# A nanobody against a zinc/iron-chelating domain-containing protein

A leucine on a strand of the target offers a hydrophobic foothold beside an acidic loop, with a helix completing the site. The target is a zinc/iron-chelating domain-containing protein from Gammaproteobacteria, and the binder is a 120-residue nanobody.

Target sequence: MTRQCQPCTACCDGWVQITVKGCEAYPGHPCPHSTGQGCDDYENRPVNPCRNFECAWIKQGSRLPDDFRPDECGALVIDHVLTWEGLVVDLAVPVGREIPEKTLNWLMQEAEKKMRPLIYQMQDPEVDELEKNPLTLAYGPPAFQQWVMQQQAEGRKLW

Starting nanobody: QGQLVESGGGLVQPGGSLRLSCADAGSTSNTLFTGWYRQAPGKERELVARISNNGKIRYADFVKGRFTISRDNAKSTLYLQMNSLKPEDTAMYYCAKEVPPGPHRKYTYWGQGTRVTVSA

Modelled complex:
Amino acid sequence: MTRQCQPCTACCDGWVQITVKGCEAYPGHPCPHSTGQGCDDYENRPVNPCRNFECAWIKQGSRLPDDFRPDECGALVIDHVLTWEGLVVDLAVPVGREIPEKTLNWLMQEAEKKMRPLIYQMQDPEVDELEKNPLTLAYGPPAFQQWVMQQQAEGRKLW
Amino acid sequence: QGQLVESGGGLVQPGGSLRLSCADAGSTSNTLFTGWYRQAPGKERELVARISNNGKIRYADFVKGRFTISRDNAKSTLYLQMNSLKPEDTAMYYCAKEVPPGPHRKYTYWGQGTRVTVSA
């Protein structure tokens, strides 16, 4: 059975930071066309980012479990956001303030099994409002973690 | 695993300045926050200033622009420039970093502290 996004709207709800027709979506600021049940302007979706995007769960041959639809597991996974030292690096963003413990544990174990370092995000636990730029963390070899921290300290975008 | 070592404390007159340093001899990977806390005798330890891993800085309300936190990533050193010091700033000052090994654990590494005394 082929996977379907309905009723998931996580990619439109601002958990992945995107710009659609000049309108920014980010945590706390969903795309104006996200209704919680789908897009109310579906026929006019631009090619980028809307028509070209597939989260790691929906794409053909997905490595993710059936219950890892972003609205169910609390994380939206994007495969291969960068390559580091020949290793494919994946991104996990929370659907909410942070990725649930069960989901993150699974992703970390998968990262170890497949030799695919993980970048993941969370909101600052001491700040009540959702921040546009969440905190970014690294899971992988110590050198990878150090590399990510250095890129952030120098103000570089990683994906 | 690293150790945090504070320096730069001492005795200073009201209105004076001090610069605290915190050397991080270990890895800073997976660090969520680094910052300065203080504890006066008989009081609970309280935040002074912190930097998140995305560079966002927060100060306690009592700082009121008198202190500046900064970090030199090349030297793995955190600083606290303290100006316009008042007697109520007298405390032991601690460097700290918070390391989240995952969403289910939070661990805070503390230095040994450096004493700041502002004599009336």
């Amino acid at each position: 059975m082929t996977r379907q996004c309905q009723p998931c709207t996580a990619c439109c709800d601002g958990w992945v930071q995107i710009t659609v027709k000049g309108c920014e979506a980010y945590p706390g600021h969903p795309c104006p066309h996200s209704t919680g049940q789908g897009c109310d302007d579906y026929e006019n979706r631009p090619v980028n980012p809307c028509r070209n995007f597939e989260c790691a769960w929906i794409k053909q041959g997905s490595r993710l479990p059936d219950d890892f639809r972003p609205d169910e597991c609390g994380a939206l996974v994007i495969d291969h956001v960068l390559t580091w030292e020949g290793l494919v690096v994946d991104l996990a963003v929370p659907v909410g303030r942070e990725i649930p413990e069960k989901t993150l544990n699974w992703l970390m174990q998968e990262a170890e099994k497949k030799m695919r370092p993980l970048i993941y995000q969370m909101q600052d636990p001491e700040v009540d409002e959702l921040e546009k730029n969440p905190l970014t963390l690294a899971y992988g070899p110590p050198a990878f973690q150090q590399w990510v921290m250095q890129q952030q300290a120098e103000g570089r975008k990683l994906w | 695993q690293g150790q945090l070592v504070e320096s730069g404390g001492g005795l200073v007159q009201p209105g004076g300045s001090l610069r605290l340093s915190c050397a991080d001899a270990g890895s800073t990977s997976n660090t969520l926050f680094t910052g300065w806390y203080r504890q006066a005798p008989g009081k609970e330890r309280e935040l002074v200033a912190r930097i998140s891993n995305n560079g966002k800085i927060r100060y306690a309300d009592f700082v009121k622009g008198r202190f500046t936190i900064s970090r030199d990533n090349a030297k793995s050193t955190l600083y606290l420039q303290m100006n316009s010091l008042k007697p109520e700033d007298t405390a032991m000052y601690y460097c700290a970093k918070e390391v989240p090994p995952g969403p289910h654990r939070k661990y805070t590494y503390w230095g040994q502290g450096t004493r700041v005394t502002v004599s009336a």

That leucine is L135, numbering sequentially along each chain rather than by an antibody scheme. All structures and effects on binding here are computational judgments of a predicted interface, not measurements. Each trial mutates the reference, meaning the best design so far, and is compared with it.

## Trial 1: S52W+P101N

The binder's S52, in CDR2, grazes target L135, while P101 in CDR3 has no steady partner. Applied to this binder, S52W+P101N is predicted to be very detrimental to binding. The variant cannot be placed reliably on the target. Tryptophan may crowd the strand, but losing proline could also loosen CDR3, and the two effects cannot be separated.

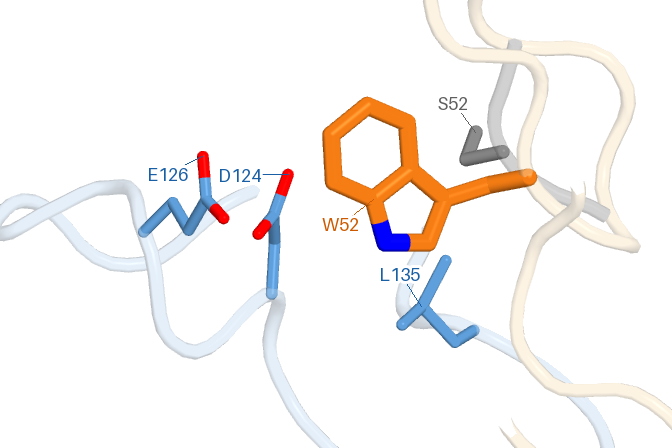
S52W near target D124, E126 and L135, with the old side chain gray, the new one orange and target residues blue. These views use one predicted model apiece and draw its polar contacts as dashes; the text goes by what most predictions agree on, which may be fewer bonds.

## Trial 2: S29F

S29, in CDR1, rests against Q145 and Q146 of the target helix. The thing to know about S29F is that it weakens the modelled interaction in this background. No dependable pose emerges, so the contacts cannot say why.

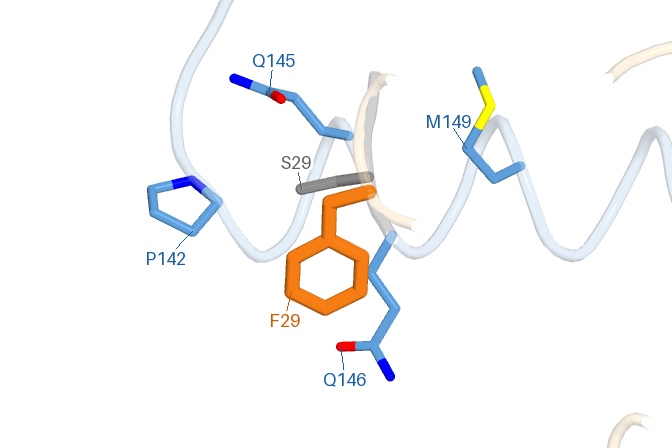
S29F beside target P142, Q145, Q146 and M149.

## Trial 3: S27H+N54E

S27 in CDR1 makes no lasting contact, whereas N54 in CDR2 hydrogen-bonds to the backbone of target N133. After S27H+N54E, the binder is predicted to bind more loosely, and its placement is uncertain. Glutamate lacks asparagine's hydrogen-bond donor and brings negative charge toward an acidic loop, though the histidine may share the blame.

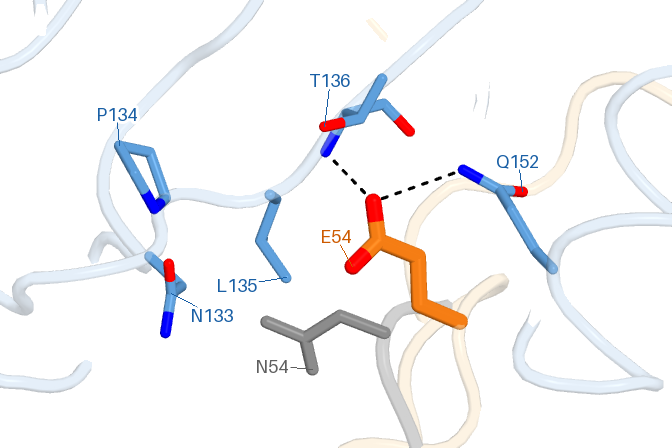
N54E among target N133, P134, L135, T136 and Q152.

## Trial 4: P100L

P100, in CDR3, lies against target L137. The P100L variant is predicted to associate more readily, and it becomes the reference.

The leucine itself only brushes target Y120 and L137. Elsewhere, binder N30 gains contact with L137, and binder N53 trades target M149 for L135 and a hydrogen bond to Q152. Binder S29 and F33 let go of target Q146 and P125, respectively. Removing the proline perhaps lets the loops settle better along the strand.

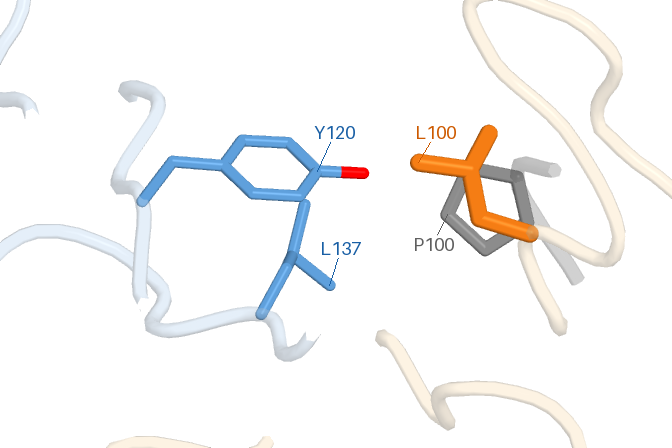
P100L next to target Y120 and L137.

## Trial 5: T31I

T31, in CDR1, just reaches target M149. As a variant of the reference, T31I is computed to be about equally effective, and it is not kept. Isoleucine does sit more fully against the methionine, but that extra hydrophobic contact apparently buys little.

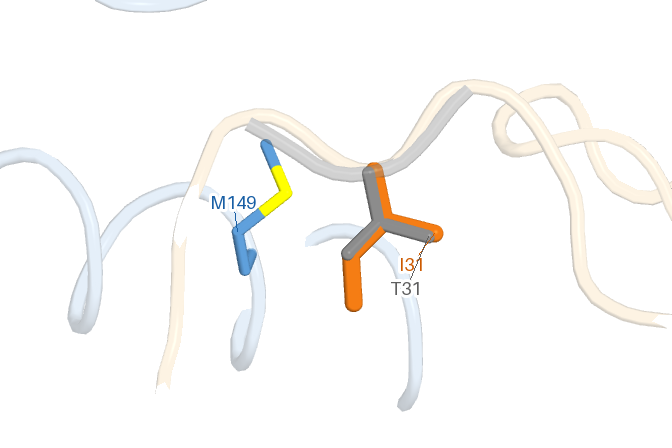
T31I facing target M149.

## Trial 6: F33Y

In the current reference, F33 in CDR1 has no steady hold on the target. With F33Y, the binder is expected to bind more strongly, and the mutation is carried forward.

Tyrosine hydrogen-bonds to target D124 and lies against both D124 and E126. The only addition is a hydroxyl, which plausibly anchors the ring to an acidic loop that has little to offer phenylalanine.

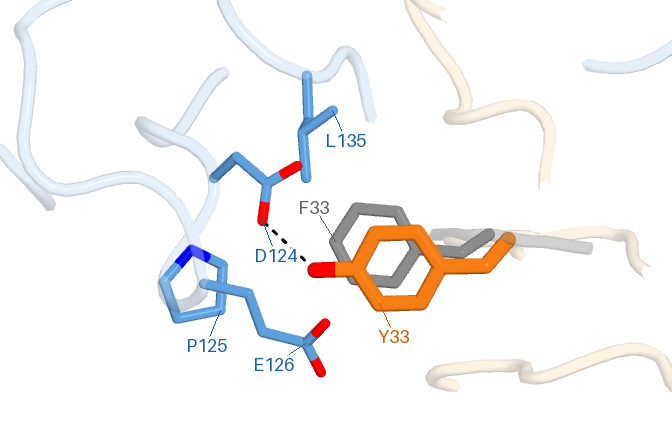
F33Y with target D124, P125, E126 and L135.

## Trial 7: R58K

R58, in CDR2, skims target E126. R58K is predicted to be roughly neutral for binding, so arginine stays. Lysine finds no steady partner, and binder N53 loses its hydrogen bond to target Q152, suggesting that neither contact matters much here.

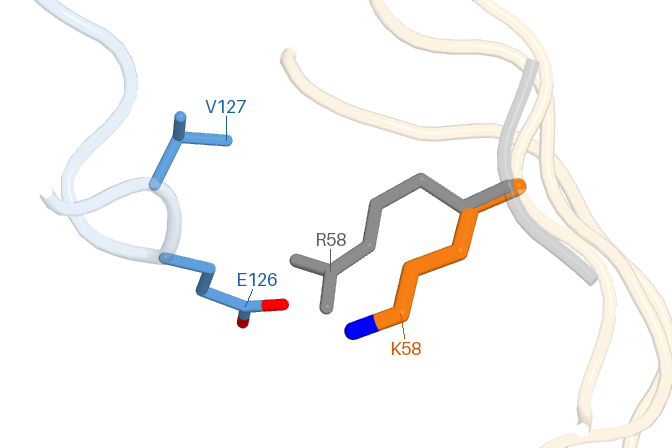
R58K near target E126 and V127.

## Trial 8: S27F+R50G

Binder S27 now grazes target Q146, while R50 in CDR2 forms salt bridges with target D124 and E126. Together, S27F+R50G weakens the predicted interaction and is set aside.

F27 stays as peripheral as the serine, and glycine gives up the salt bridges. Hydrogen bonds from binder N53 to target Q152 and from binder N54 to target E131 also go, as does a like-charge approach between binder E98 and target E126. Losing arginine is the likelier cause, although it is not tested alone.

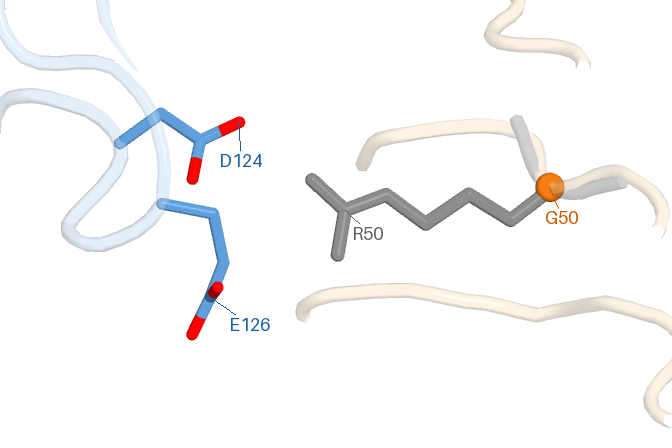
R50G opposite target D124 and E126.

## Trial 9: N30D

N30, in CDR1, nestles against target L137 and A138 and hydrogen-bonds to the A138 backbone. After N30D, the binder is expected to bind far more loosely, and it has no reliable pose. Aspartate keeps the shape but replaces a donating amide with a charged acceptor, probably a poor partner for a backbone carbonyl in hydrophobic surroundings.

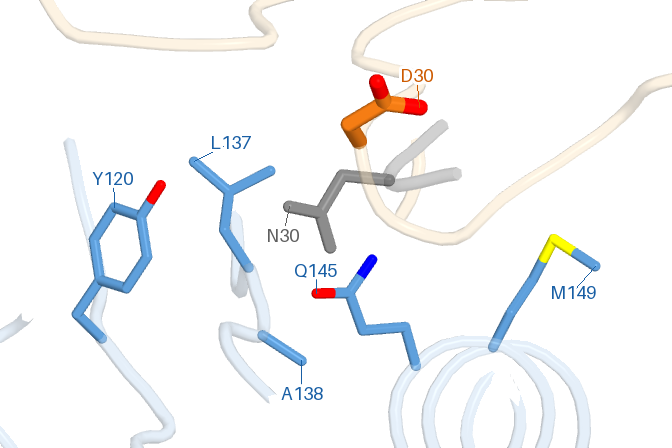
N30D amid target Y120, L137, A138, Q145 and M149.

## Trial 10: N53I

N53, in CDR2, lies along target L135 and T136, hydrogen-bonding to the T136 backbone and to Q152. The N53I variant is predicted to associate much less readily than the reference.

Isoleucine retains only the L135 contact. Binder S52 loses its hydrogen bond to target D124, and binder N54 exchanges its bonds to target E131 and N133 for one to the P134 backbone. Added packing by binder L32 and Y33 seemingly cannot replace this polar network.

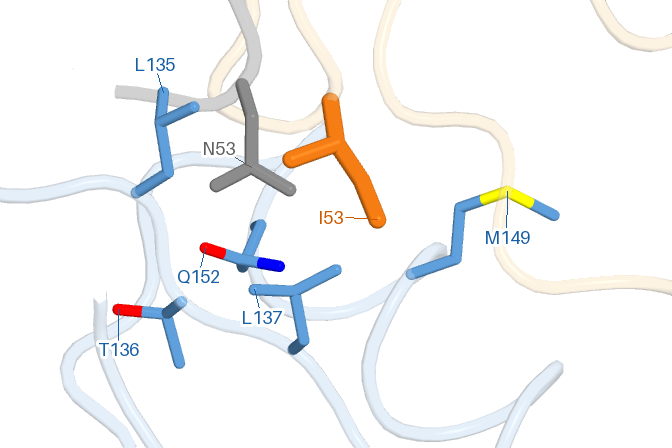
N53I against target L135, T136, L137, M149 and Q152.

## Trial 11: S29F+S52A

Binder S29 now lightly touches target Q145 and M149, and binder S52 hydrogen-bonds to target D124. As a variant of the reference, S29F+S52A is modelled as a stronger binder, and both mutations are kept.

The new side chains explain little: F29 brushes M149, and A52 brushes D124 and L135. However, binder T28 now meets target P142 and makes a backbone hydrogen bond to Q145, while binder N30 reaches M149, so CDR1 may be better seated. S29F alone is predicted to be unfavorable in the starting design, but the background has also changed, so neither mutation can take sole credit.

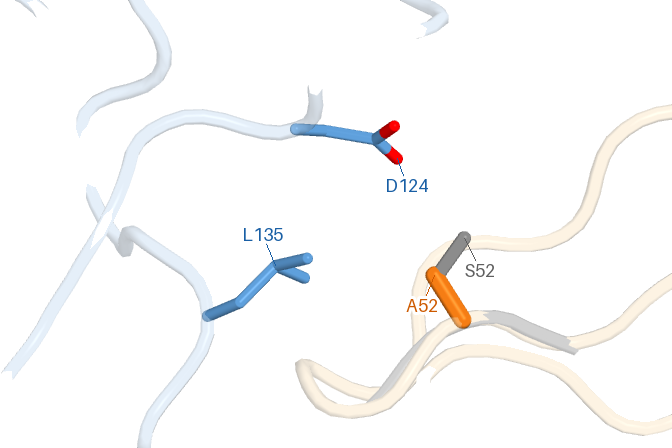
S52A beside target D124 and L135.

## Trial 12: A52Y

Binder A52 makes only glancing contact with target D124 and L135. Given A52Y, the binder is predicted to bind much less strongly. The new ring presses against both residues, and binder K56 gains packing with target E131, but binder Y33 loses its hold on D124 and E126. Bulk at 52 appears to displace a more valuable neighbor.

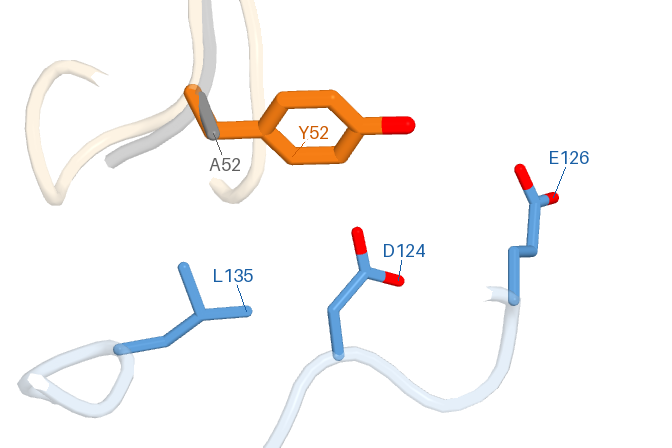
A52Y with target D124, E126 and L135.

## Trial 13: N54H

Binder N54 hydrogen-bonds to target E131 and the N133 backbone while leaning on L135. Applied here, N54H is computed to be highly detrimental to binding. Histidine keeps a bond to E131 and contacts E131, P134 and L135, but the backbone bond is gone. The larger ring probably cannot reproduce the amide's geometry.

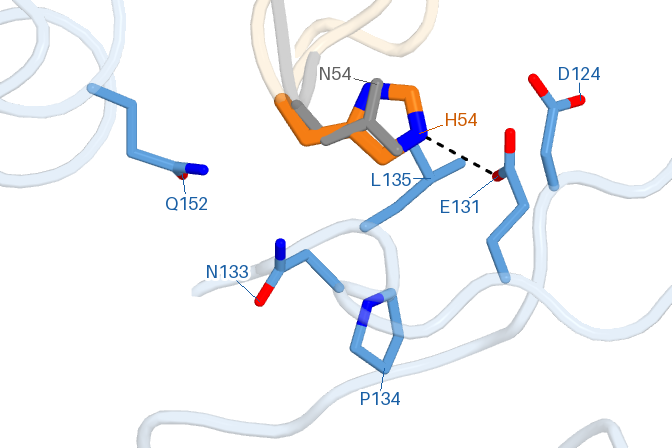
N54H among target D124, E131, N133, P134, L135 and Q152.

## Trial 14: N53F

Binder N53 still rests on target L135 and bonds to the T136 backbone. N53F greatly weakens the predicted interaction, leaving no trustworthy pose. Like isoleucine, phenylalanine has no side-chain group for that hydrogen bond, which may explain why both fare so poorly.

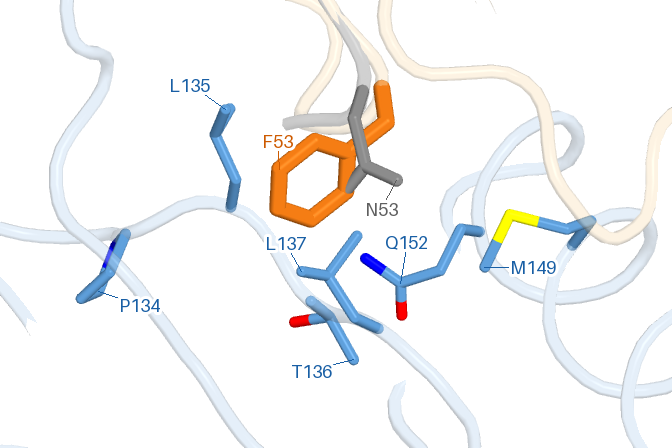
N53F laid onto the earlier design's pose, with target P134, L135, T136, L137, M149 and Q152.

## Trial 15: Y33K

Binder Y33 hydrogen-bonds to target D124 and lies across D124 and E126. After Y33K, the prediction is for looser binding. Lysine forms salt bridges with both acids, and binder L32 and N53 gain some packing, while binder N30 loses target M149. Complementary charge on a flexible chain seems a poorer fit than a rigid ring carrying a donor.

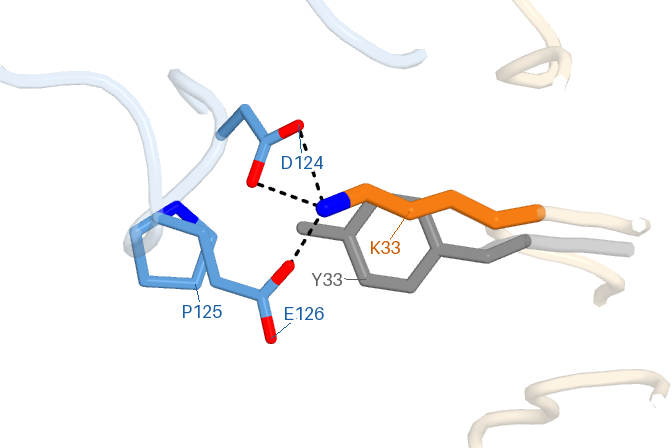
Y33K facing target D124, P125 and E126.

## Trial 16: Y33D+A52M

Binder Y33 holds target D124 and E126, with binder A52 just touching D124 and L135. The Y33D+A52M variant is expected to associate far less readily than the reference.

D33 finds no steady partner, while M52 fills in against D124 and L135. Binder R58 gains salt bridges to target D124 and E131, but binder T28, N30 and N54 each lose contact of some kind. Charge repulsion at 33 and crowding at 52 are both plausible causes.

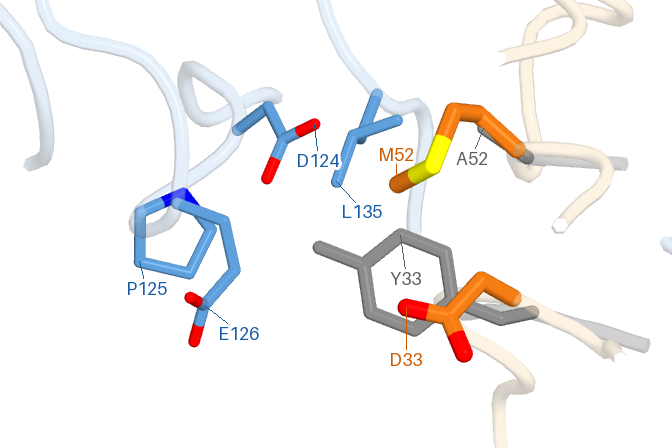
Y33D+A52M near target D124, P125, E126 and L135.

## S29F+F33Y+S52A+P100L

The best design overall is the reference from trial 11, which carries these four mutations. It is predicted to bind far better than the start, with a confidently modelled interface.

Final nanobody: QGQLVESGGGLVQPGGSLRLSCADAGSTFNTLYTGWYRQAPGKERELVARIANNGKIRYADFVKGRFTISRDNAKSTLYLQMNSLKPEDTAMYYCAKEVLPGPHRKYTYWGQGTRVTVSA

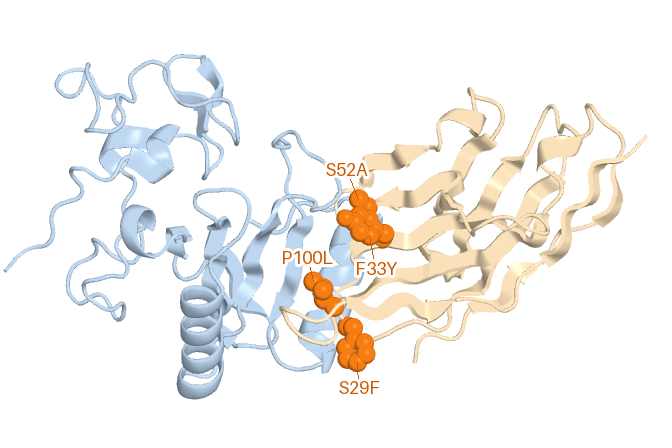
The whole final complex, with the target pale blue, the binder pale orange and the side chains of S29F+F33Y+S52A+P100L as orange spheres.

## What this target wants

The predictions favor a binder that hydrogen-bonds to the backbone in and beside the target's L135 strand. Binder N30, N53 and N54 do this at A138, T136 and N133, respectively, and asparagine outperforms every replacement tried there.

At the target's acidic loop, they favor tyrosine at binder position 33 over phenylalanine or lysine, with a small residue at 52 to leave it room. Basic residues surround this pair: binder R50 bridges to target D124 and E126, K56 to E131, and R58 to E126. In CDR3, leucine is preferred to proline at 100, where it ends up against target L137. Phenylalanine at 29 is supported only in the combination tested.

The changes to avoid are bulk at 52, hydrophobic replacements at 53, histidine at 54 and aspartate at 30. Paired mutations also caution against acids at 33 or 54 and against removing R50. On this target, the predictions do not favor extra packing that costs a well-placed hydrogen bond to the backbone or dislodges the tyrosine from D124.